Mutating a minibinder against a Bacillota helix-turn-helix protein

The target was a helix-turn-helix protein from Bacillota: MYCYPRLRDLREDQDMTQAEVGCLLGTTQQQYYKYEKGIQEIPAHHLIVLADYYHVTVDYLLGRDTKNL

The starting design was a minibinder of 91 residues: SRFERALGLGSRTFNFLDGEGLSELATPIVPVLSRVRAIRKKGVIDKPALLEVERILESTISMAKKSKHPKAPKAKRMVEDFLAAVKEVRN

Predicted complex (target, then binder):
Amino acid sequence: MYCYPRLRDLREDQDMTQAEVGCLLGTTQQQYYKYEKGIQEIPAHHLIVLADYYHVTVDYLLGRDTKNL
Amino acid sequence: SRFERALGLGSRTFNFLDGEGLSELATPIVPVLSRVRAIRKKGVIDKPALLEVERILESTISMAKKSKHPKAPKAKRMVEDFLAAVKEVRN
Repeated sequence: MYCYPRLRDLREDQDMTQAEVGCLLGTTQQQYYKYEKGIQEIPAHHLIVLADYYHVTVDYLLGRDTKNL
Repeated sequence: SRFERALGLGSRTFNFLDGEGLSELATPIVPVLSRVRAIRKKGVIDKPALLEVERILESTISMAKKSKHPKAPKAKRMVEDFLAAVKEVRN
């Protein structure tokens, strides 16, 4: 099981639905839900899309660093 | 409220576009909805941000005009209704 708590925090900070984030990634709401819950590992190209969209680093999304904004 | 009307139309528009597989039209709606929600949270009408939202919706309408998807005419009308509602928030 993976742990990506910043995915939910960032999405909720933007008042976005899981379906909307799924659309940004070119995937389904259900697939994004699995990333957010840690049921499936998020692939790197999706991390890059989210990092760019939220203006954070990939390290931040992975919980390896604090948000430096 | 004008914000709730605009967000209601926007959410229905997104759900229709996404549900019909009109991904090229659905994708620009995502940051638009996020931006309108953020402006509502501020409690102050951010007119420059609303004008940028309107510009994105106008571009999306142009894309819908060129689309060959069978649902593109309905998609165009829905985005037009959403745009009109956003303009009413700005005014």

The site on the target combined acidic side chains, Asp15 in a loop and Glu20 in a helix, with a nonpolar helical patch formed by Ala19, Cys23 and Leu24. From the binder's first helix, Phe14 rested against Ala19, Glu20 and Cys23. From its second, Val30 touched Glu20, Cys23 and Leu24, Ser34 hydrogen-bonded to target Gln14, and Arg37 and Lys41 formed salt bridges with Glu20 and Asp15, respectively.

All structures and effects on binding were computed with a model, not measured. Each trial was made from the running best and compared with it.

Trial 1. The mutation K41F had a large negative predicted effect. Binder Lys41 had paired with the carboxylate of target Asp15, and with phenylalanine there, the binder could not be placed reliably. An uncharged ring cannot form a salt bridge, which probably accounted for the loss.

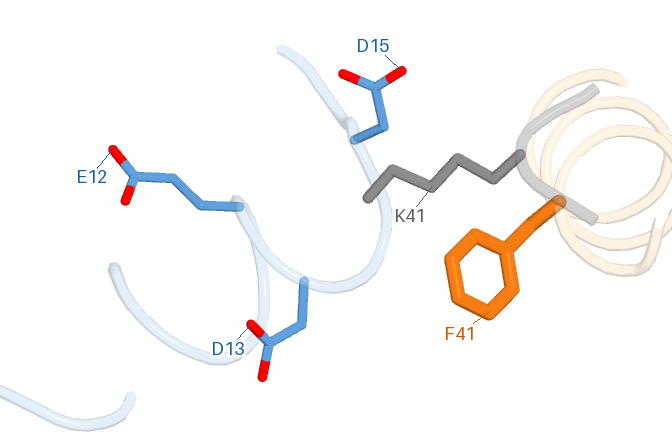
K41F is shown with the old side chain in gray, the new one in orange, and target Glu12, Asp13 and Asp15 in blue. Each close-up shows one of several predicted models, with close polar atoms joined by dashes; the discussion ignores those that don't recur across predictions.

Trial 2. With A38K, computed binding went up. Ala38, on the binder's second helix, had made no lasting contact, whereas lysine lay against target Gln14 and hydrogen-bonded to it. The longer side chain apparently supplied the reach, and its positive charge may have suited the acidic residues flanking Gln14. This design became the running best.

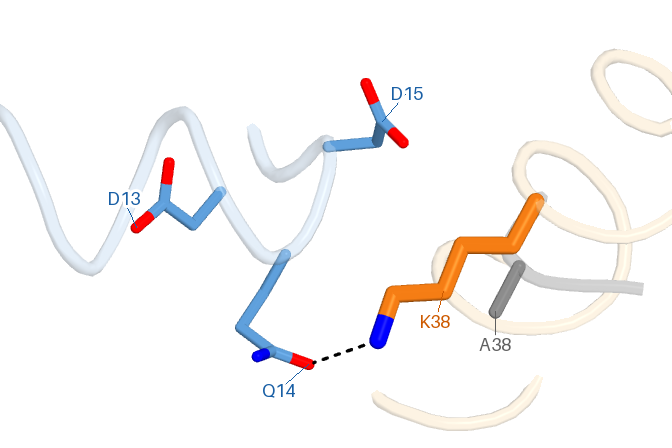
A38K is shown beside target Asp13, Gln14 and Asp15.

Trial 3. P31T left predicted binding about the same. Pro31, on the second helix, had leaned on target Tyr53, and threonine made a hydrogen bond to that residue instead. Meanwhile, binder Val30 lost its contact with target Cys23. The gain and losses may have cancelled, and proline stayed.

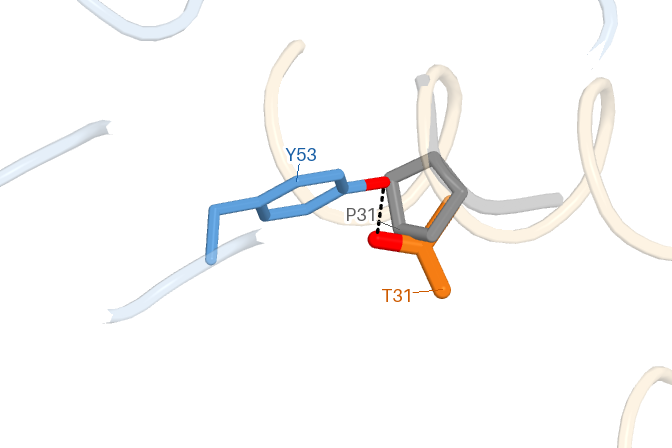
P31T is shown with target Tyr53.

Trial 4. R37M was strongly disfavored by the calculation. Besides its salt bridge to target Glu20, binder Arg37 had lain against Asp15 and hydrogen-bonded to its backbone, engaging helix and loop at once. The variant had no dependable binding mode. Methionine offers length without charge or a hydrogen-bond donor, suggesting that packing alone was insufficient.

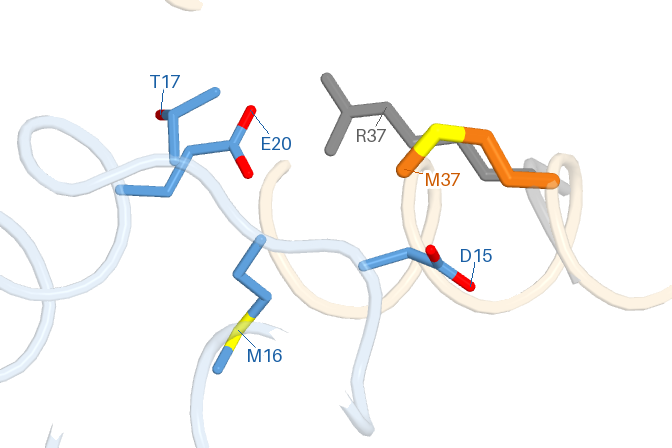
R37M is laid onto the earlier design's pose, with target Asp15, Met16, Thr17 and Glu20.

Trial 5. V30R and S34Y together sent computed binding sharply down. Binder Val30 had fitted against target Glu20, Cys23 and Leu24, while Ser34 had hydrogen-bonded to the backbone of Gln14. With both replaced, the arrangement of the complex was uncertain. The much larger side chains may have crowded a close-fitting surface, though neither could be blamed individually.

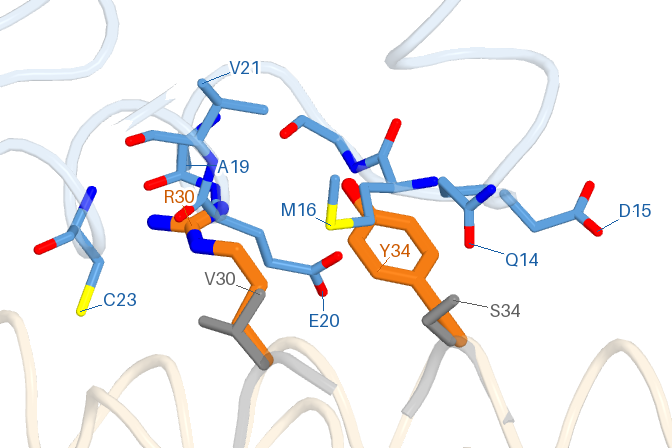
V30R and S34Y are overlaid on the earlier pose, with target residues including Gln14, Glu20 and Cys23.

Trial 6. For R37I with K41L, the predicted effect was strongly negative. The pair replaced the binder's charged partners for target Glu20 and Asp15 with hydrocarbon side chains, and no convincing complex emerged. Covering carboxylates without offering polar partners is generally costly, which could explain the combined result.

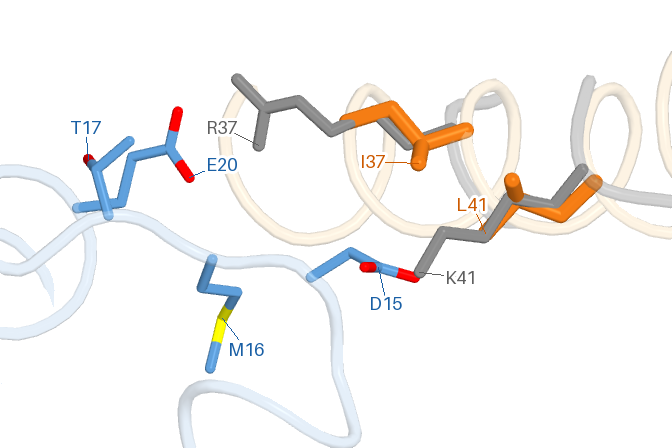
R37I and K41L are superimposed on the earlier pose, beside target Asp15, Met16, Thr17 and Glu20.

Trial 7. The R37K variant was predicted to bind far more weakly. Lysine preserved the positive charge, yet the binder's position became uncertain. Arginine reaches farther and spreads several hydrogen-bond donors across a flat guanidinium group. That geometry, it seemed, let it hold both target Glu20 and the Asp15 backbone in a way that a single amino group could not.

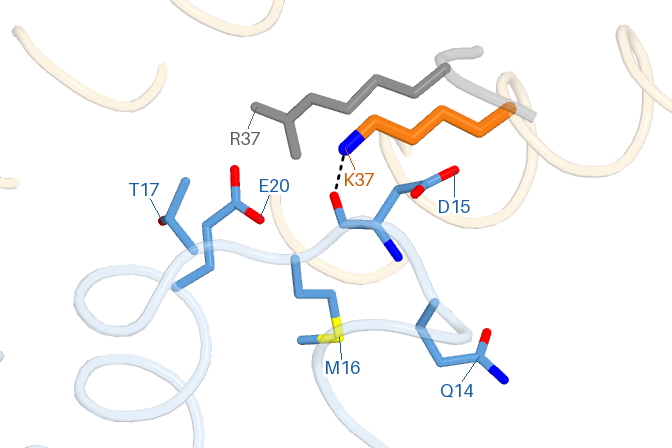
R37K appears with target Gln14, Asp15, Met16, Thr17 and Glu20.

Trial 8. Computed binding fell steeply with F14H. Phe14, on the binder's first helix, had covered target Ala19, Glu20 and Cys23, but no reliable contacts could be assigned to histidine. Its ring, although aromatic, is smaller and more polar, and was probably a poorer match for the alanine and cysteine.

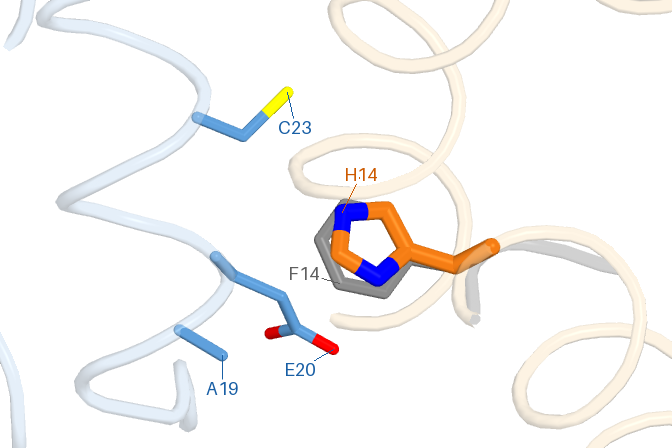
F14H is laid onto the earlier pose, facing target Ala19, Glu20 and Cys23.

Trial 9. The calculation heavily disfavored V30K. The binder's compact valine had nestled against target Glu20, Cys23 and Leu24, and the lysine variant found no well-defined fit. Although Glu20 offered an opposite charge, the position seemed to call for a small nonpolar group. An acidic neighbor was thus not enough to make a basic residue suitable.

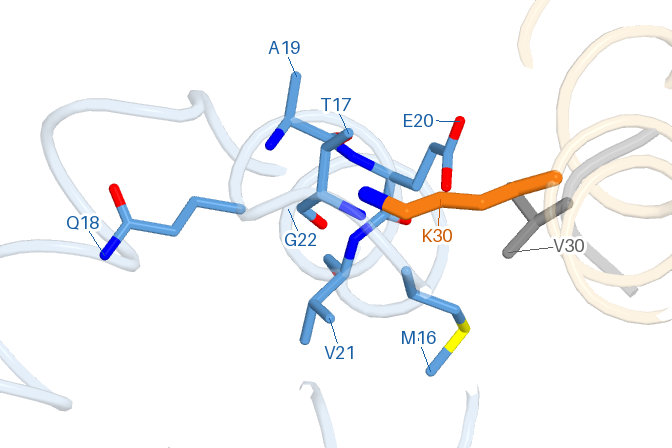
V30K is overlaid on the earlier pose, with target residues Met16 through Gly22.

Trial 10. Combining S34R and R37H greatly lowered computed binding. Binder Ser34 and Arg37 had hydrogen-bonded to the target backbone at Gln14 and Asp15, respectively, and the variant could not be docked with confidence. Arginine may have been too bulky at 34, and histidine too short and weakly charged at 37 to pair with Glu20, but the effects were not separated.

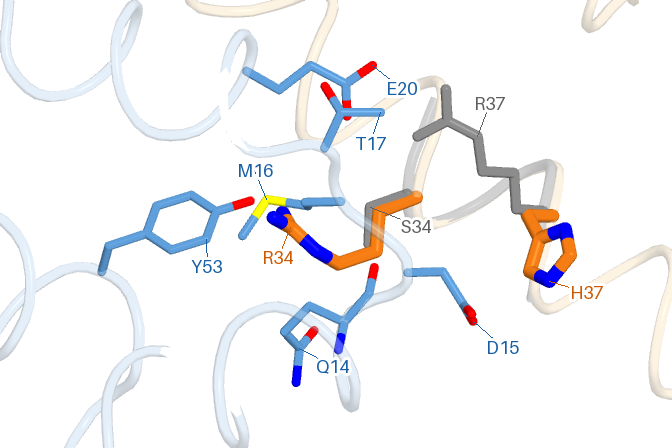
S34R and R37H are placed on the earlier pose, with target residues including Gln14, Asp15, Glu20 and Tyr53.

Trial 11. K41Q gave a design predicted to bind much more weakly. In the running best, Lys41 had both touched target Asp15 and formed a salt bridge with it, while glutamine left the binding mode unresolved. A neutral polar side chain had now fared poorly alongside phenylalanine, pointing to the charge itself as the useful feature.

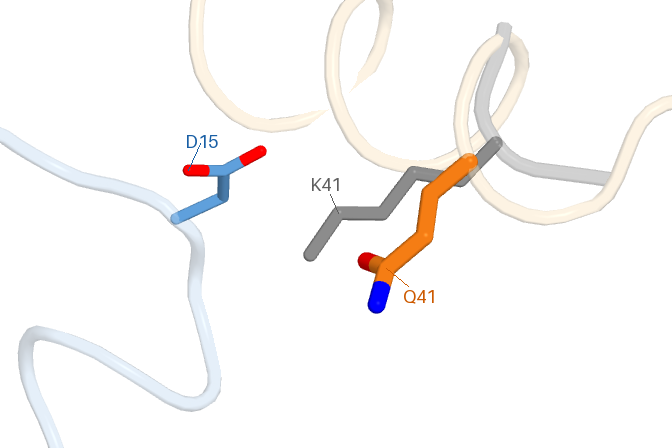
K41Q is shown next to target Asp15.

Trial 12. The predicted effect of F14M was large and negative. Phenylalanine's contacts with target Ala19, Glu20 and Cys23 gave way to an uncertain complex. Methionine is nonpolar but flexible, so together with the histidine result, this suggested that the patch preferred a broad, rigid, hydrophobic face.

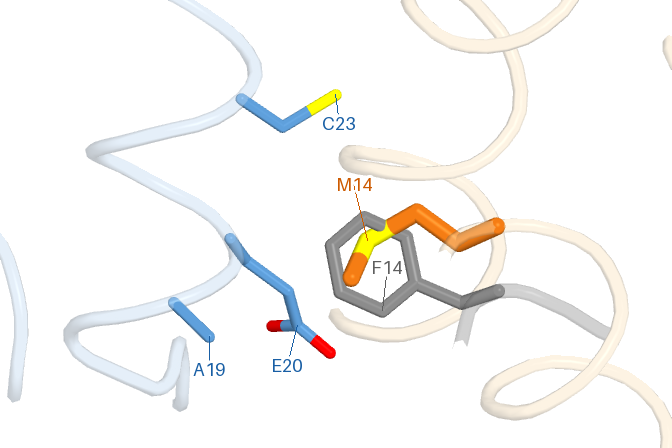
F14M appears beside target Ala19, Glu20 and Cys23.

Trial 13. With A26W, computed binding dropped a long way. Ala26, on the binder's second helix, had only grazed target Cys23, and tryptophan yielded no trustworthy placement. A light contact need not mean spare room, and the large indole may have obstructed the target or disturbed the binder's own packing.

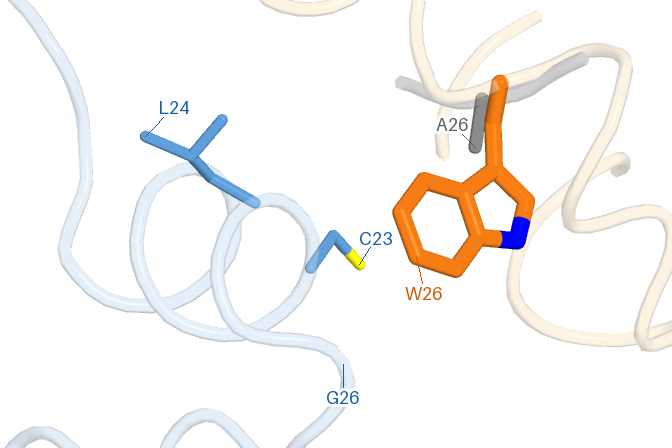
A26W is shown with target Cys23, Leu24 and Gly26.

Trial 14. A26K and R37Q, made together, were strongly disfavored by the calculation. One put a long, charged side chain where alanine had brushed target Cys23, and the other removed the charge that had paired with Glu20. No clear interface was predicted. Given the earlier substitutions, losing Arg37 could have been enough, so the effect of Lys26 remained unknown.

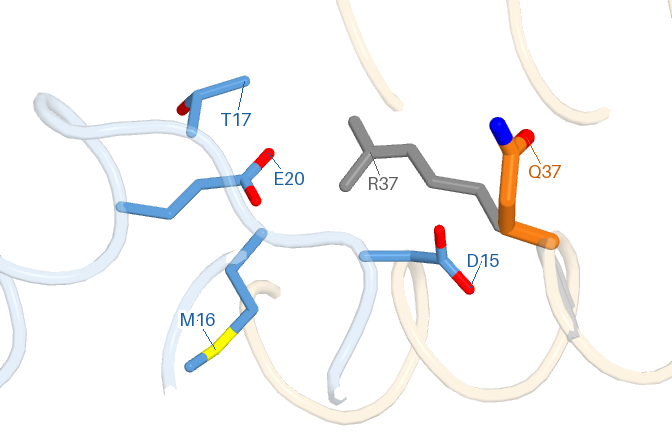
R37Q is superimposed on the earlier pose, with target Asp15, Met16, Thr17 and Glu20.

Trial 15. The design carrying L33K and K38Y was expected to bind far more weakly. On the second helix, Leu33 had made glancing contact with target Glu20, and Lys38 had hydrogen-bonded to Gln14. The variant's orientation was unresolved. Charge at 33 might have unsettled the binder's fold, or tyrosine might have fitted poorly at 38, but the trial could not distinguish these explanations.

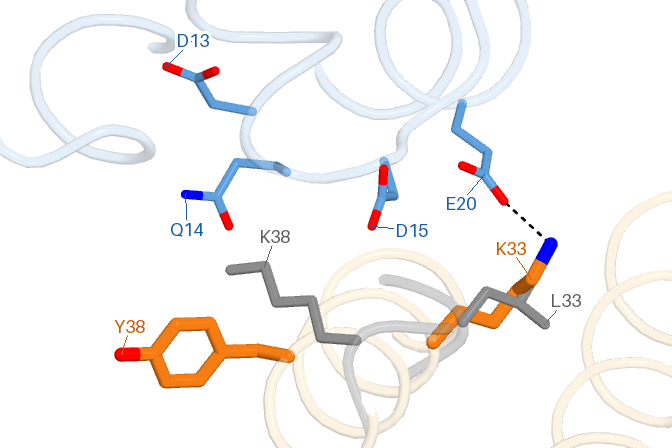
L33K and K38Y appear with target Asp13, Gln14, Asp15 and Glu20.

Trial 16. F3W was favored by the calculation. Neither phenylalanine nor tryptophan at this first-helix position made a persistent contact with the target, so the contacts did not explain the gain. Trp3 joined Lys38 in the running best.

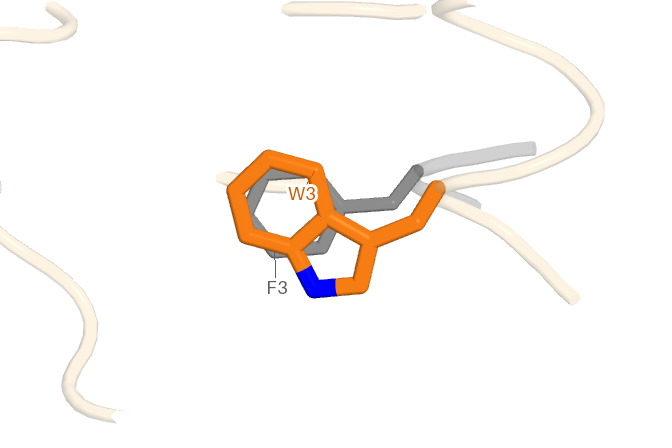
F3W is shown with no target residue close enough to be drawn.

Trial 17. With R12E and D18Q, the design was predicted to bind more tightly. Both lay on the first helix, where position 12 had no stable target contact before or after. Asp18 had only skimmed target Cys23, whereas Gln18 settled against it. A longer, neutral side chain plausibly suited that surface, but neither mutation was tested alone. Both were carried forward.

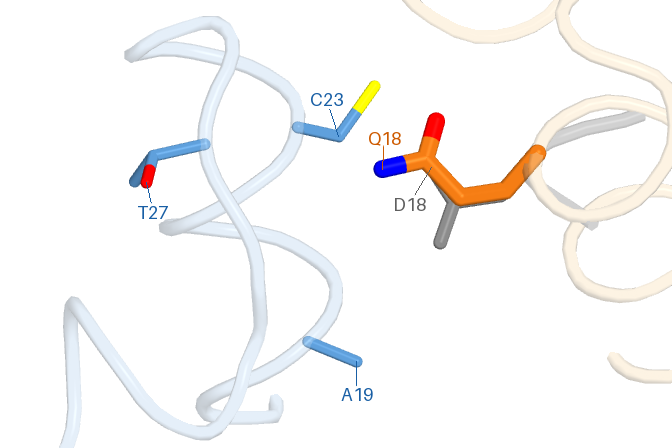
D18Q is shown with target Ala19, Cys23 and Thr27.

The overall best design carried F3W, R12E, D18Q and A38K. Its interface was modelled with confidence, and it was predicted to bind far more tightly than the starting design.

Its sequence was: SRWERALGLGSETFNFLQGEGLSELATPIVPVLSRVRKIRKKGVIDKPALLEVERILESTISMAKKSKHPKAPKAKRMVEDFLAAVKEVRN

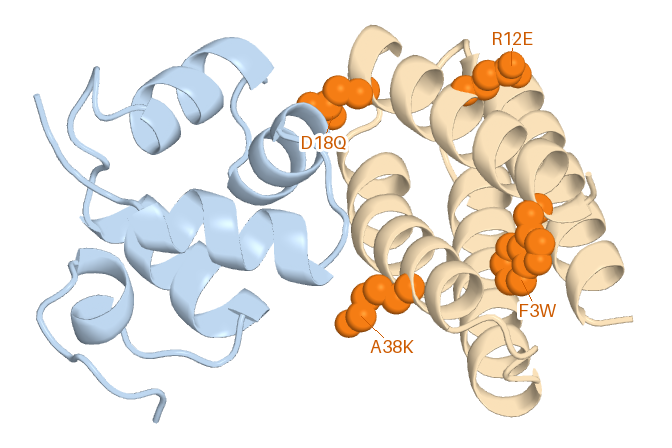
The whole final complex is shown with the target in pale blue, the binder in pale orange, and side chains that differ from the start as orange spheres.

Against this target, the predictions favored a binder with basic side chains along one face of its second helix. Arginine at 37 joined target Glu20 to the Asp15 backbone, lysine at 41 paired with Asp15, and lysine at 38 hydrogen-bonded to Gln14 while also touching Asp15 in the final complex. Beside these, they favored nonpolar contacts around target Cys23, from a phenyl ring at binder position 14 and a compact valine at 30. A small hydrogen-bonding serine at 34, which finally also touched target Met16, and a neutral glutamine at 18 completed the interface, although the evidence for both came from paired mutations.

The changes to avoid, by these calculations, were replacing Arg37 even with lysine, removing the charge at 41, exchanging Phe14 for a polar ring or a flexible chain, putting a long basic residue at 30, and adding bulk at 26.